How does a small helical protein grip a surface where aromatic and aliphatic side chains lie among charged and polar ones? It has to cover the greasy patches without crowding them or stranding a charge. The target here is an Lrp/AsnC ligand binding domain-containing protein from Paracoccaceae, and the binder is a 67-residue minibinder.

Target sequence: MQTVFVQIRCKPGTTYDVAFNIVLKEIHAELYSTSGEYDLLVKLIIPEGEDIGRYINERLCDVPGIERTLTTLTFKAF

Starting binder: SMSFEELKKFIIDTIEKVKNTKLSQEEKRELLRIAVLSAKKHTPSMTESEGETILSLVLELQKAVNQ

Predicted complex (target, then binder):
Amino acid sequence: MQTVFVQIRCKPGTTYDVAFNIVLKEIHAELYSTSGEYDLLVKLIIPEGEDIGRYINERLCDVPGIERTLTTLTFKAF
Amino acid sequence: SMSFEELKKFIIDTIEKVKNTKLSQEEKRELLRIAVLSAKKHTPSMTESEGETILSLVLELQKAVNQ
């Protein structure tokens, strides 16, 4: 399993609808609201051997309200 | 239609039910789905504070469902 973090910027007024769609799809391990340029932080646990970019896109592309994402890979948890 | 306070109470009661009642994993997941769908119906009328409250409760429910 690999841990990946995705920051999501949402269209104005859509943040909680985006968050509830993420919960409904059960795609996150953790979900946070955040300050700054992005509105949500999603922790995903991705099976080994998956194409990470495709895995995330397949799960988020149909969620209305997402303007931008930034994906951060992790290599080791200490 | 359900008020914010009724939605909040419903989710809190659902968390208690999941924690304190012997339910199958399928039953727990269905309760989570119902809570999330109810919250989504309320989204257009939520204030920022209300949205934070409901999302926090939904995530607490999800944790209870997964454990």

All structures and changes in binding are computed, and none is measured. Each round makes swaps in the best binder so far, called the reference, which changes only when a variant beats it.

Does R33Y/V36W leave binding unchanged? No, predicted binding drops sharply. In helix 2, Val36 rests on the target's Phe20, Val23 and Leu24, while Arg33 only grazes that leucine. The variant cannot be placed with confidence. Tryptophan may be too large for valine's space, though the tyrosine could share the blame.

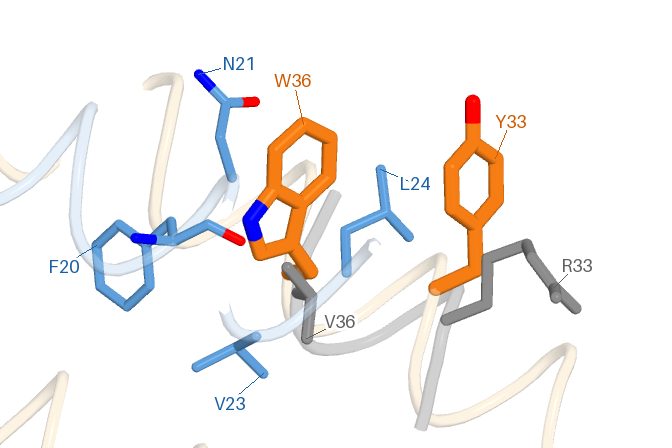
V36W and R33Y near target Phe20, Val23 and Leu24, with old side chains gray, new ones orange and target residues blue. The close-ups each come from a single predicted structure, whose polar contacts are dashed; the description keeps to bonds found in a majority of the models.

Does E48H/L59F damage the interface? Yes, predicted binding suffers. In helix 3, His48 hydrogen-bonds to the target's Tyr16, where glutamate packed, and Phe59 keeps leucine's contact with target Leu31. But binder Leu37 loses target Leu24 and binder Thr43 loses Tyr16, so the new bonding may come at the expense of helix 2's fit.

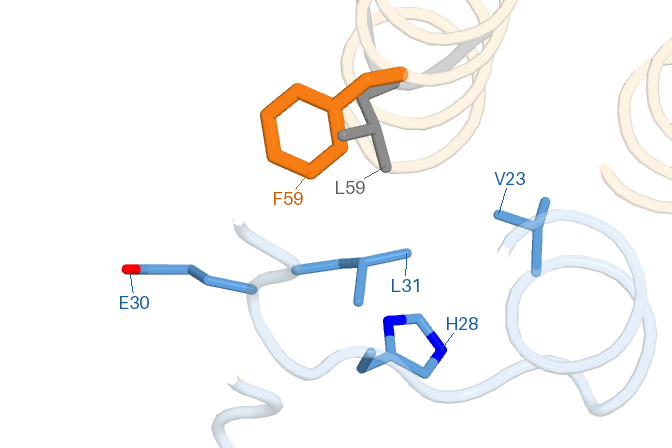
L59F beside target Val23, His28, Glu30 and Leu31.

Is R33K/Q62F better, worse or the same as the reference? Better, by prediction, and it becomes the reference. Lys33 grazes target Leu24 just as arginine did. Late in helix 3, Phe62 trades glutamine's hydrogen bond to target His28 for packing against Val23, Glu26 and His28. The surface buried by the ring is the likelier source of the gain, though neither swap is tried alone.

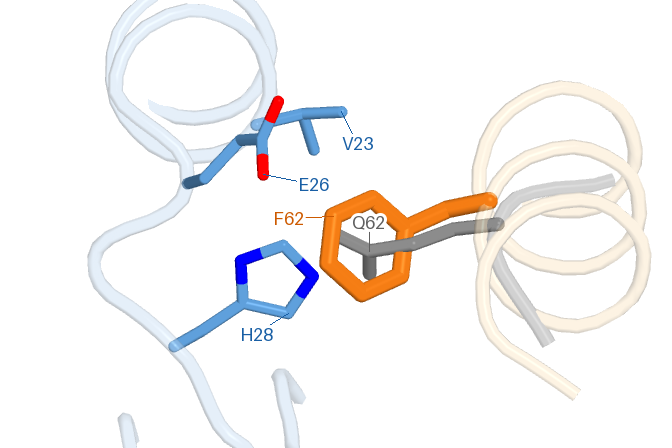
Q62F beside target Val23, Glu26 and His28.

Does E16D/L55F leave binding where it was? No, computed binding falls a long way. Binder position 16, in helix 1, makes no lasting contact either way. Leu55, in helix 3, lies on target Tyr16, Ala19 and Phe20; phenylalanine gives up Phe20 for Leu31, and binder Met46 loses Phe20 too. Aspartate, a poor helix former, may add to the cost.

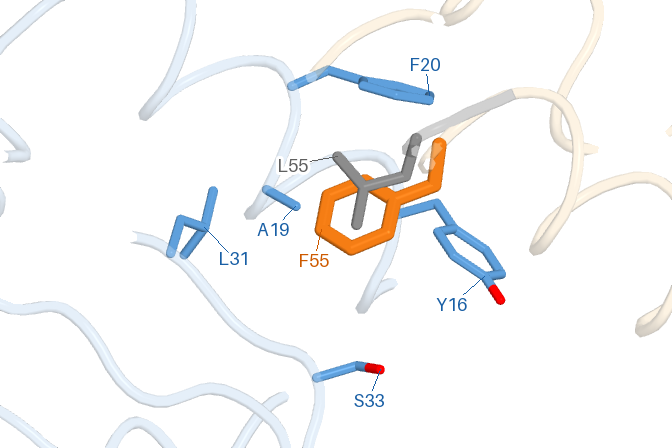
L55F among target Tyr16, Ala19, Phe20, Leu31 and Ser33.

Does G51A/L55F harm the interface? Yes, binding is expected to weaken. Ala51 in helix 3 packs on target Tyr16, which glycine hardly reached, and Phe55 adds target Leu31 to leucine's partners. However, binder Met46 loses Phe20 and Glu52 loses Tyr16. The extra bulk may displace neighbouring contacts.

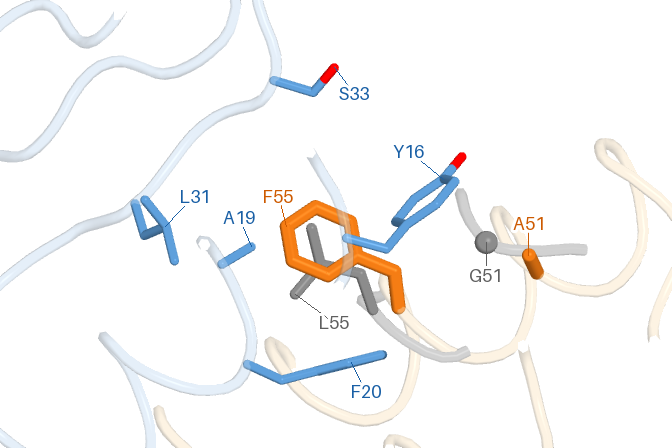
L55F and G51A near target Tyr16, Ala19 and Phe20.

Is V36T/G51A better, worse or the same? About the same in the model, so the reference stays. Threonine has valine's branched shape, with a hydroxyl replacing one methyl, and it touches target Val23 as well as Phe20 and Leu24. Ala51 again meets target Tyr16, while binder Lys40 loses its hydrogen bond to Asn21. Gains and losses may cancel.

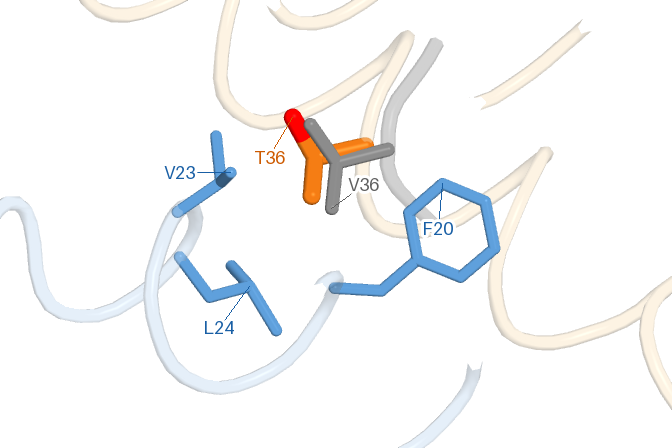
V36T against target Phe20, Val23 and Leu24.

Does V36T/L55F leave binding unchanged? No, predicted binding goes down. Thr36 again reaches target Val23, but Phe55 holds only Tyr16 and Ala19, letting go of Phe20. Binder Glu48 also loses a hydrogen bond to Tyr16, although Glu52 gains a backbone one. Comparison with the previous round suggests that the ring is the costly part in this setting.

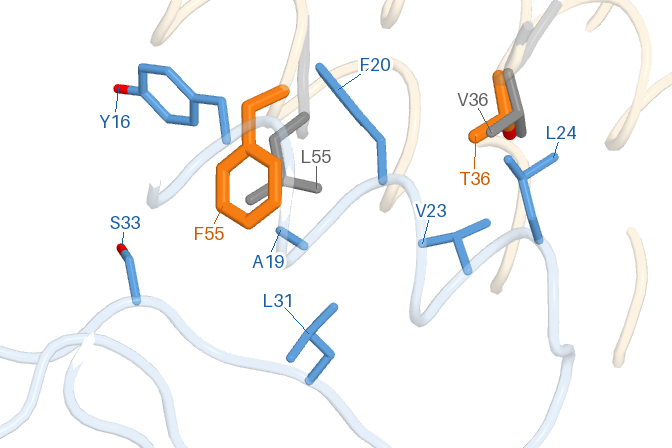
L55F and V36T near target Tyr16, Ala19, Phe20, Val23 and Leu24.

Would L59F/F62Y damage the interface? Yes, severely, according to the prediction. Leu59 lies on target His28 and Leu31, a helical turn from Phe62, which also touches His28. The variant yields no reliable arrangement to inspect, but enlarging both neighbours may overcrowd this edge of the site.

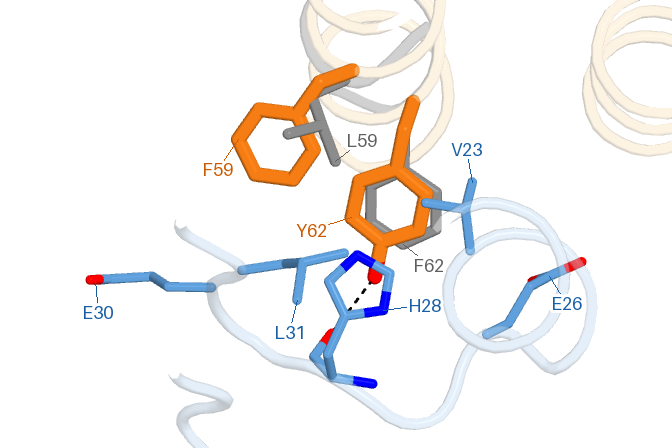
F62Y and L59F near target Val23, Glu26, His28 and Leu31.

Does V36L/F62Y come out better, worse or the same? Far worse, as computed. Leu36 keeps target Phe20 and Leu24 and adds Val23, while Tyr62 has the same partners as phenylalanine, so the contacts do not explain the drop. Tyrosine appears in both this setback and the preceding one, suggesting that its hydroxyl may be awkward to bury here.

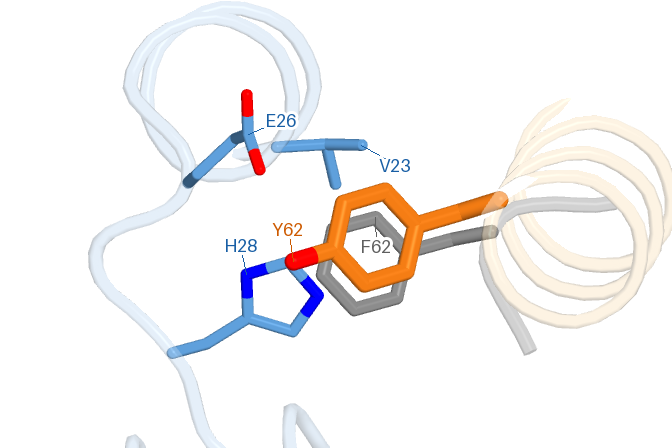
F62Y beside target Val23, Glu26 and His28.

Is binding unchanged by V36E/E52I? No, it is predicted to fall steeply, and no dependable complex emerges. Val36 sat on target Phe20 and Leu24, and helix 3's Glu52 on Tyr16. Pressing a carboxylate against a nonpolar patch strips away its water with little in return, which plausibly accounts for much of the loss.

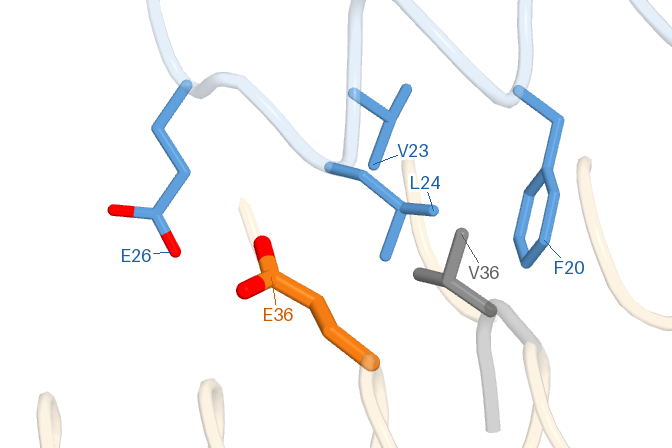
V36E near target Phe20, Val23, Leu24 and Glu26.

Does A39S/E52K hurt the interface? Yes, modelled binding suffers. Ser39 in helix 2 still touches target Phe20, and Lys52 still touches Tyr16, but binder Glu48 loses its hold on that tyrosine. Serine may suit the aromatic face less well than alanine, or the charge reversal may unsettle the region around Tyr16.

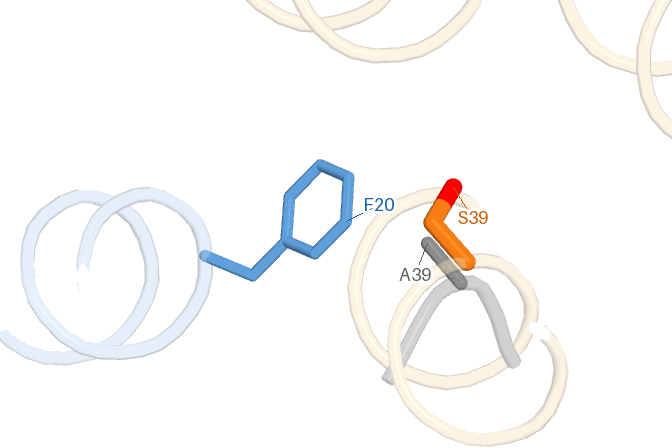
A39S beside target Phe20.

Is V36T/L55V better, worse or the same as the reference? Worse, the model says. Thr36 makes its usual contacts, but the shorter Val55 no longer reaches target Ala19, and binder Glu48 comes away from Tyr16. Valine probably underfills the space, and it favours a helix less than leucine does.

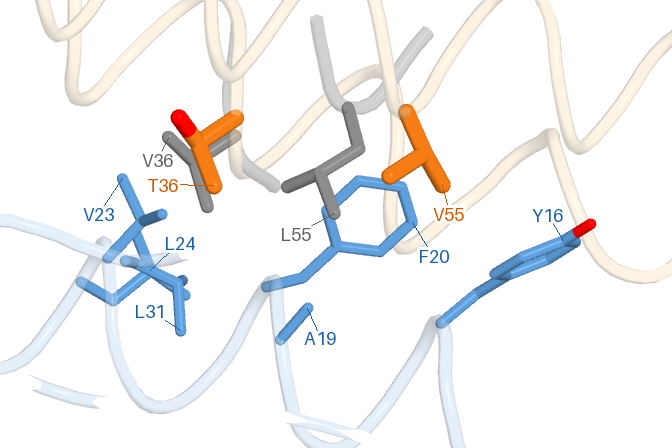
L55V and V36T near target Tyr16, Ala19, Phe20 and Val23.

Does E48L/V58W leave binding as it is? No, predicted binding collapses, with no trustworthy placement of the binder. Leucine cannot make Glu48's side-chain hydrogen bonds, and that residue was bonded to target Tyr16. Val58, in helix 3, fits against target Phe20 and Val23, where tryptophan probably lacks room.

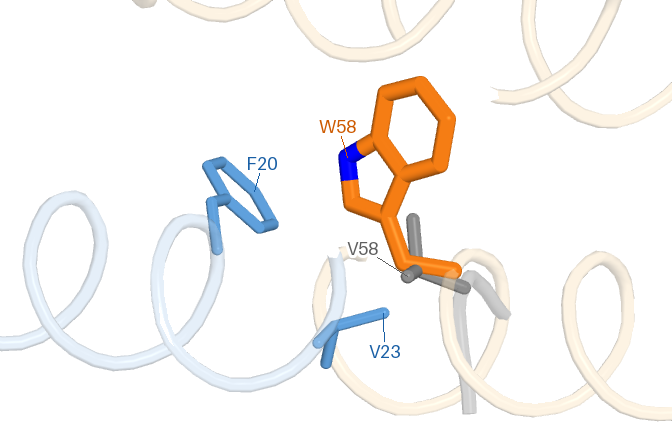
V58W beside target Phe20 and Val23.

Does I54A/V58P damage the interface? Yes, the computed loss is large, and the binder's position becomes uncertain. Both original helix 3 residues cover target Phe20. Alanine removes much of that cover, and proline, lacking a backbone NH, probably disrupts the helix.

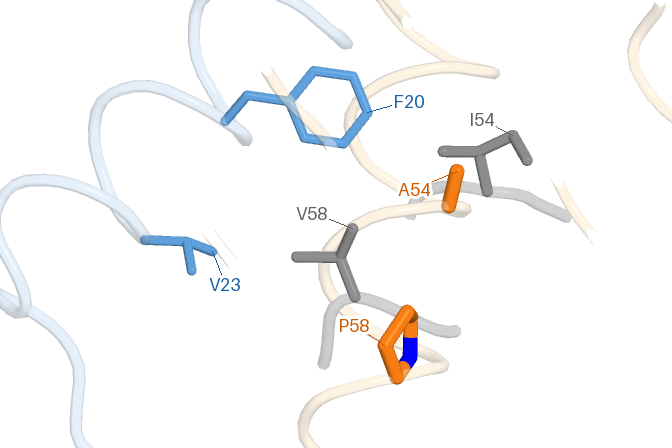
V58P and I54A, laid onto the reference's pose, near target Phe20 and Val23.

Is K9Q/V36T better, worse or the same? Better, as predicted, and both swaps carry forward. Thr36 adds target Val23 to valine's contacts, while position 9 in helix 1 has no steady partner before or after. Since threonine brought no net gain alongside G51A, the lost lysine charge may matter indirectly, but the credit cannot be divided.

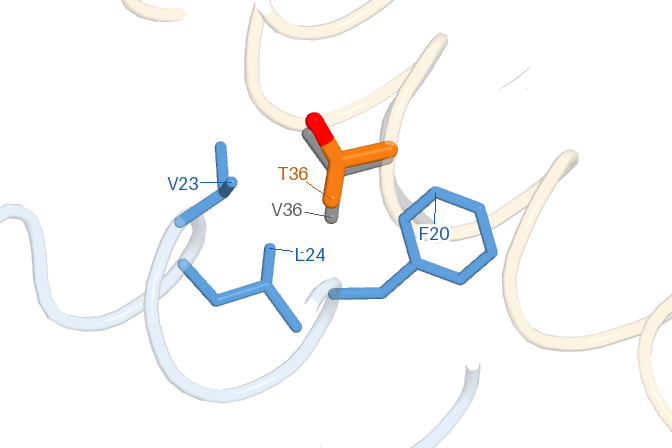
V36T against target Phe20, Val23 and Leu24.

Does T53E/E60Q leave binding unchanged? No, binding is computed to go down. Neither helix 3 position keeps up a contact with the target, before or after. The contacts offer no explanation, though moving a negative charge along the helix could alter its stability or longer-range electrostatics.

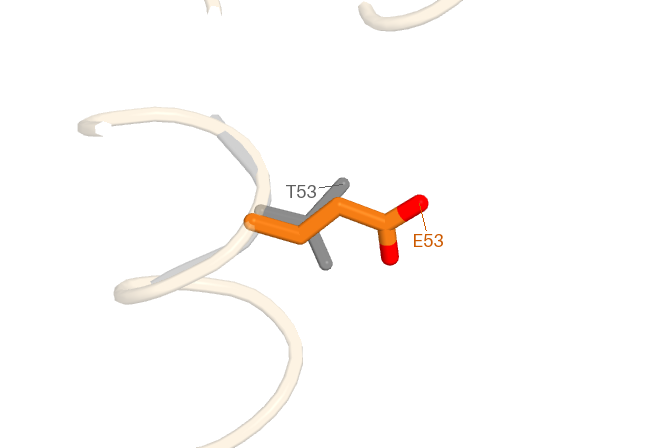
T53E, with no target residue close enough to be drawn.

Does L37H/F62W harm the interface? Yes, predicted binding suffers badly. His37 in helix 2 still meets target Leu24, but offers it a more polar partner than leucine. Trp62 keeps target His28 and loses Glu26, which suggests that the larger ring sits less well than phenylalanine's.

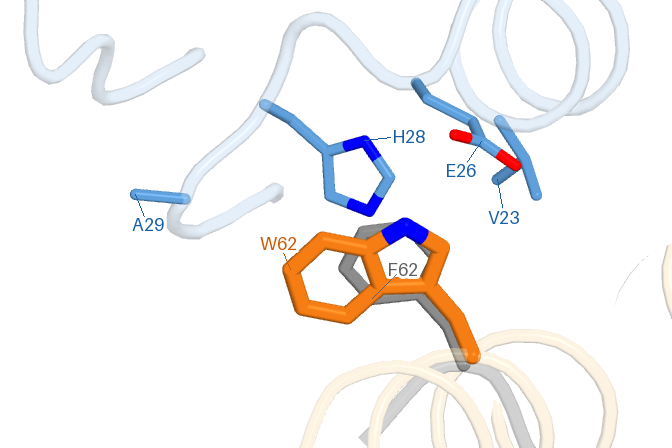
F62W near target Val23, Glu26, His28 and Ala29.

Is L55F/E60Q better, worse or the same as the reference? Better in the model, and both swaps are kept. Phe55 holds target Tyr16 and Ala19 and exchanges Phe20 for Ser33, while Gln60 stays off the interface. Binder Thr43 picks up Phe20, Leu32 meets Val23 and Lys40 regains its bond to Asn21, although the salt bridges to target Asp17 and Glu26 disappear. Both swaps featured in earlier losses, so their value seems to depend on context. This variant differs from the V36T/L55F one only by K9Q/E60Q, hinting that charges outside the interface influence the fit.

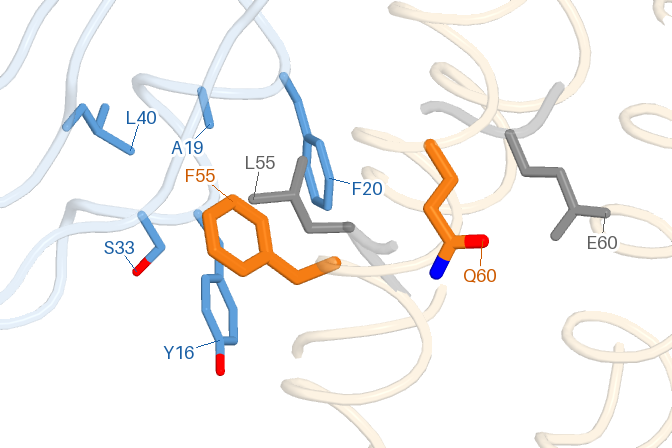
L55F and E60Q near target Tyr16, Ala19, Phe20 and Ser33.

That design, carrying K9Q/R33K/V36T/L55F/E60Q/Q62F, is the best overall. It is predicted to bind far better than the start, with a confidently modelled interface.

Final binder: SMSFEELKQFIIDTIEKVKNTKLSQEEKRELLKIATLSAKKHTPSMTESEGETIFSLVLQLFKAVNQ

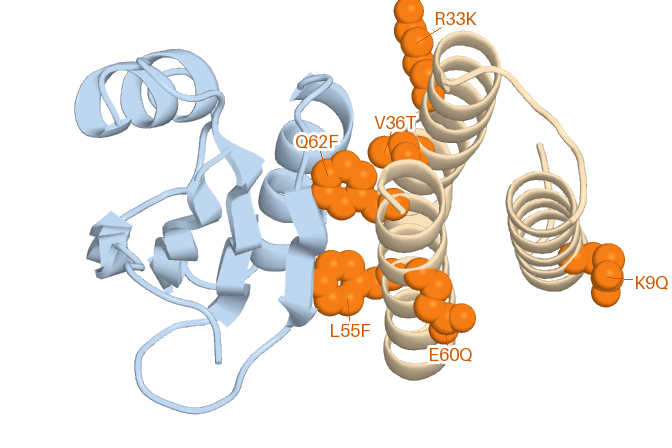
The whole final complex, with the target pale blue, the binder pale orange and the changed side chains as orange spheres.

The predictions favour a binder that covers the target's Phe20, Val23 and Leu24 with closely fitting side chains: threonine or valine at 36, leucine at 37, alanine at 39 and valine at 58, supported by Leu32 and Thr43, with Lys40 bonding to target Asn21. Target Tyr16 and Ala19 want a sizeable nonpolar residue at 55, either leucine or, in the right background, phenylalanine, with Glu52 nearby. At the target's strand edge, the predictions favour Leu59 against Leu31 and Phe62 between Val23 and Leu31, while binder Lys63 meets Glu30 and Asn66 hydrogen-bonds around His28 and Ala29.

The changes to avoid, all judged from paired swaps, are much greater bulk or a charge at 36, tryptophan or proline at 58, phenylalanine at 59, tyrosine or tryptophan at 62, and shorter or more polar residues over the greasy patch at 37, 39, 54 and 55. Close nonpolar packing appears to matter more to predicted binding than keeping the starting salt bridges.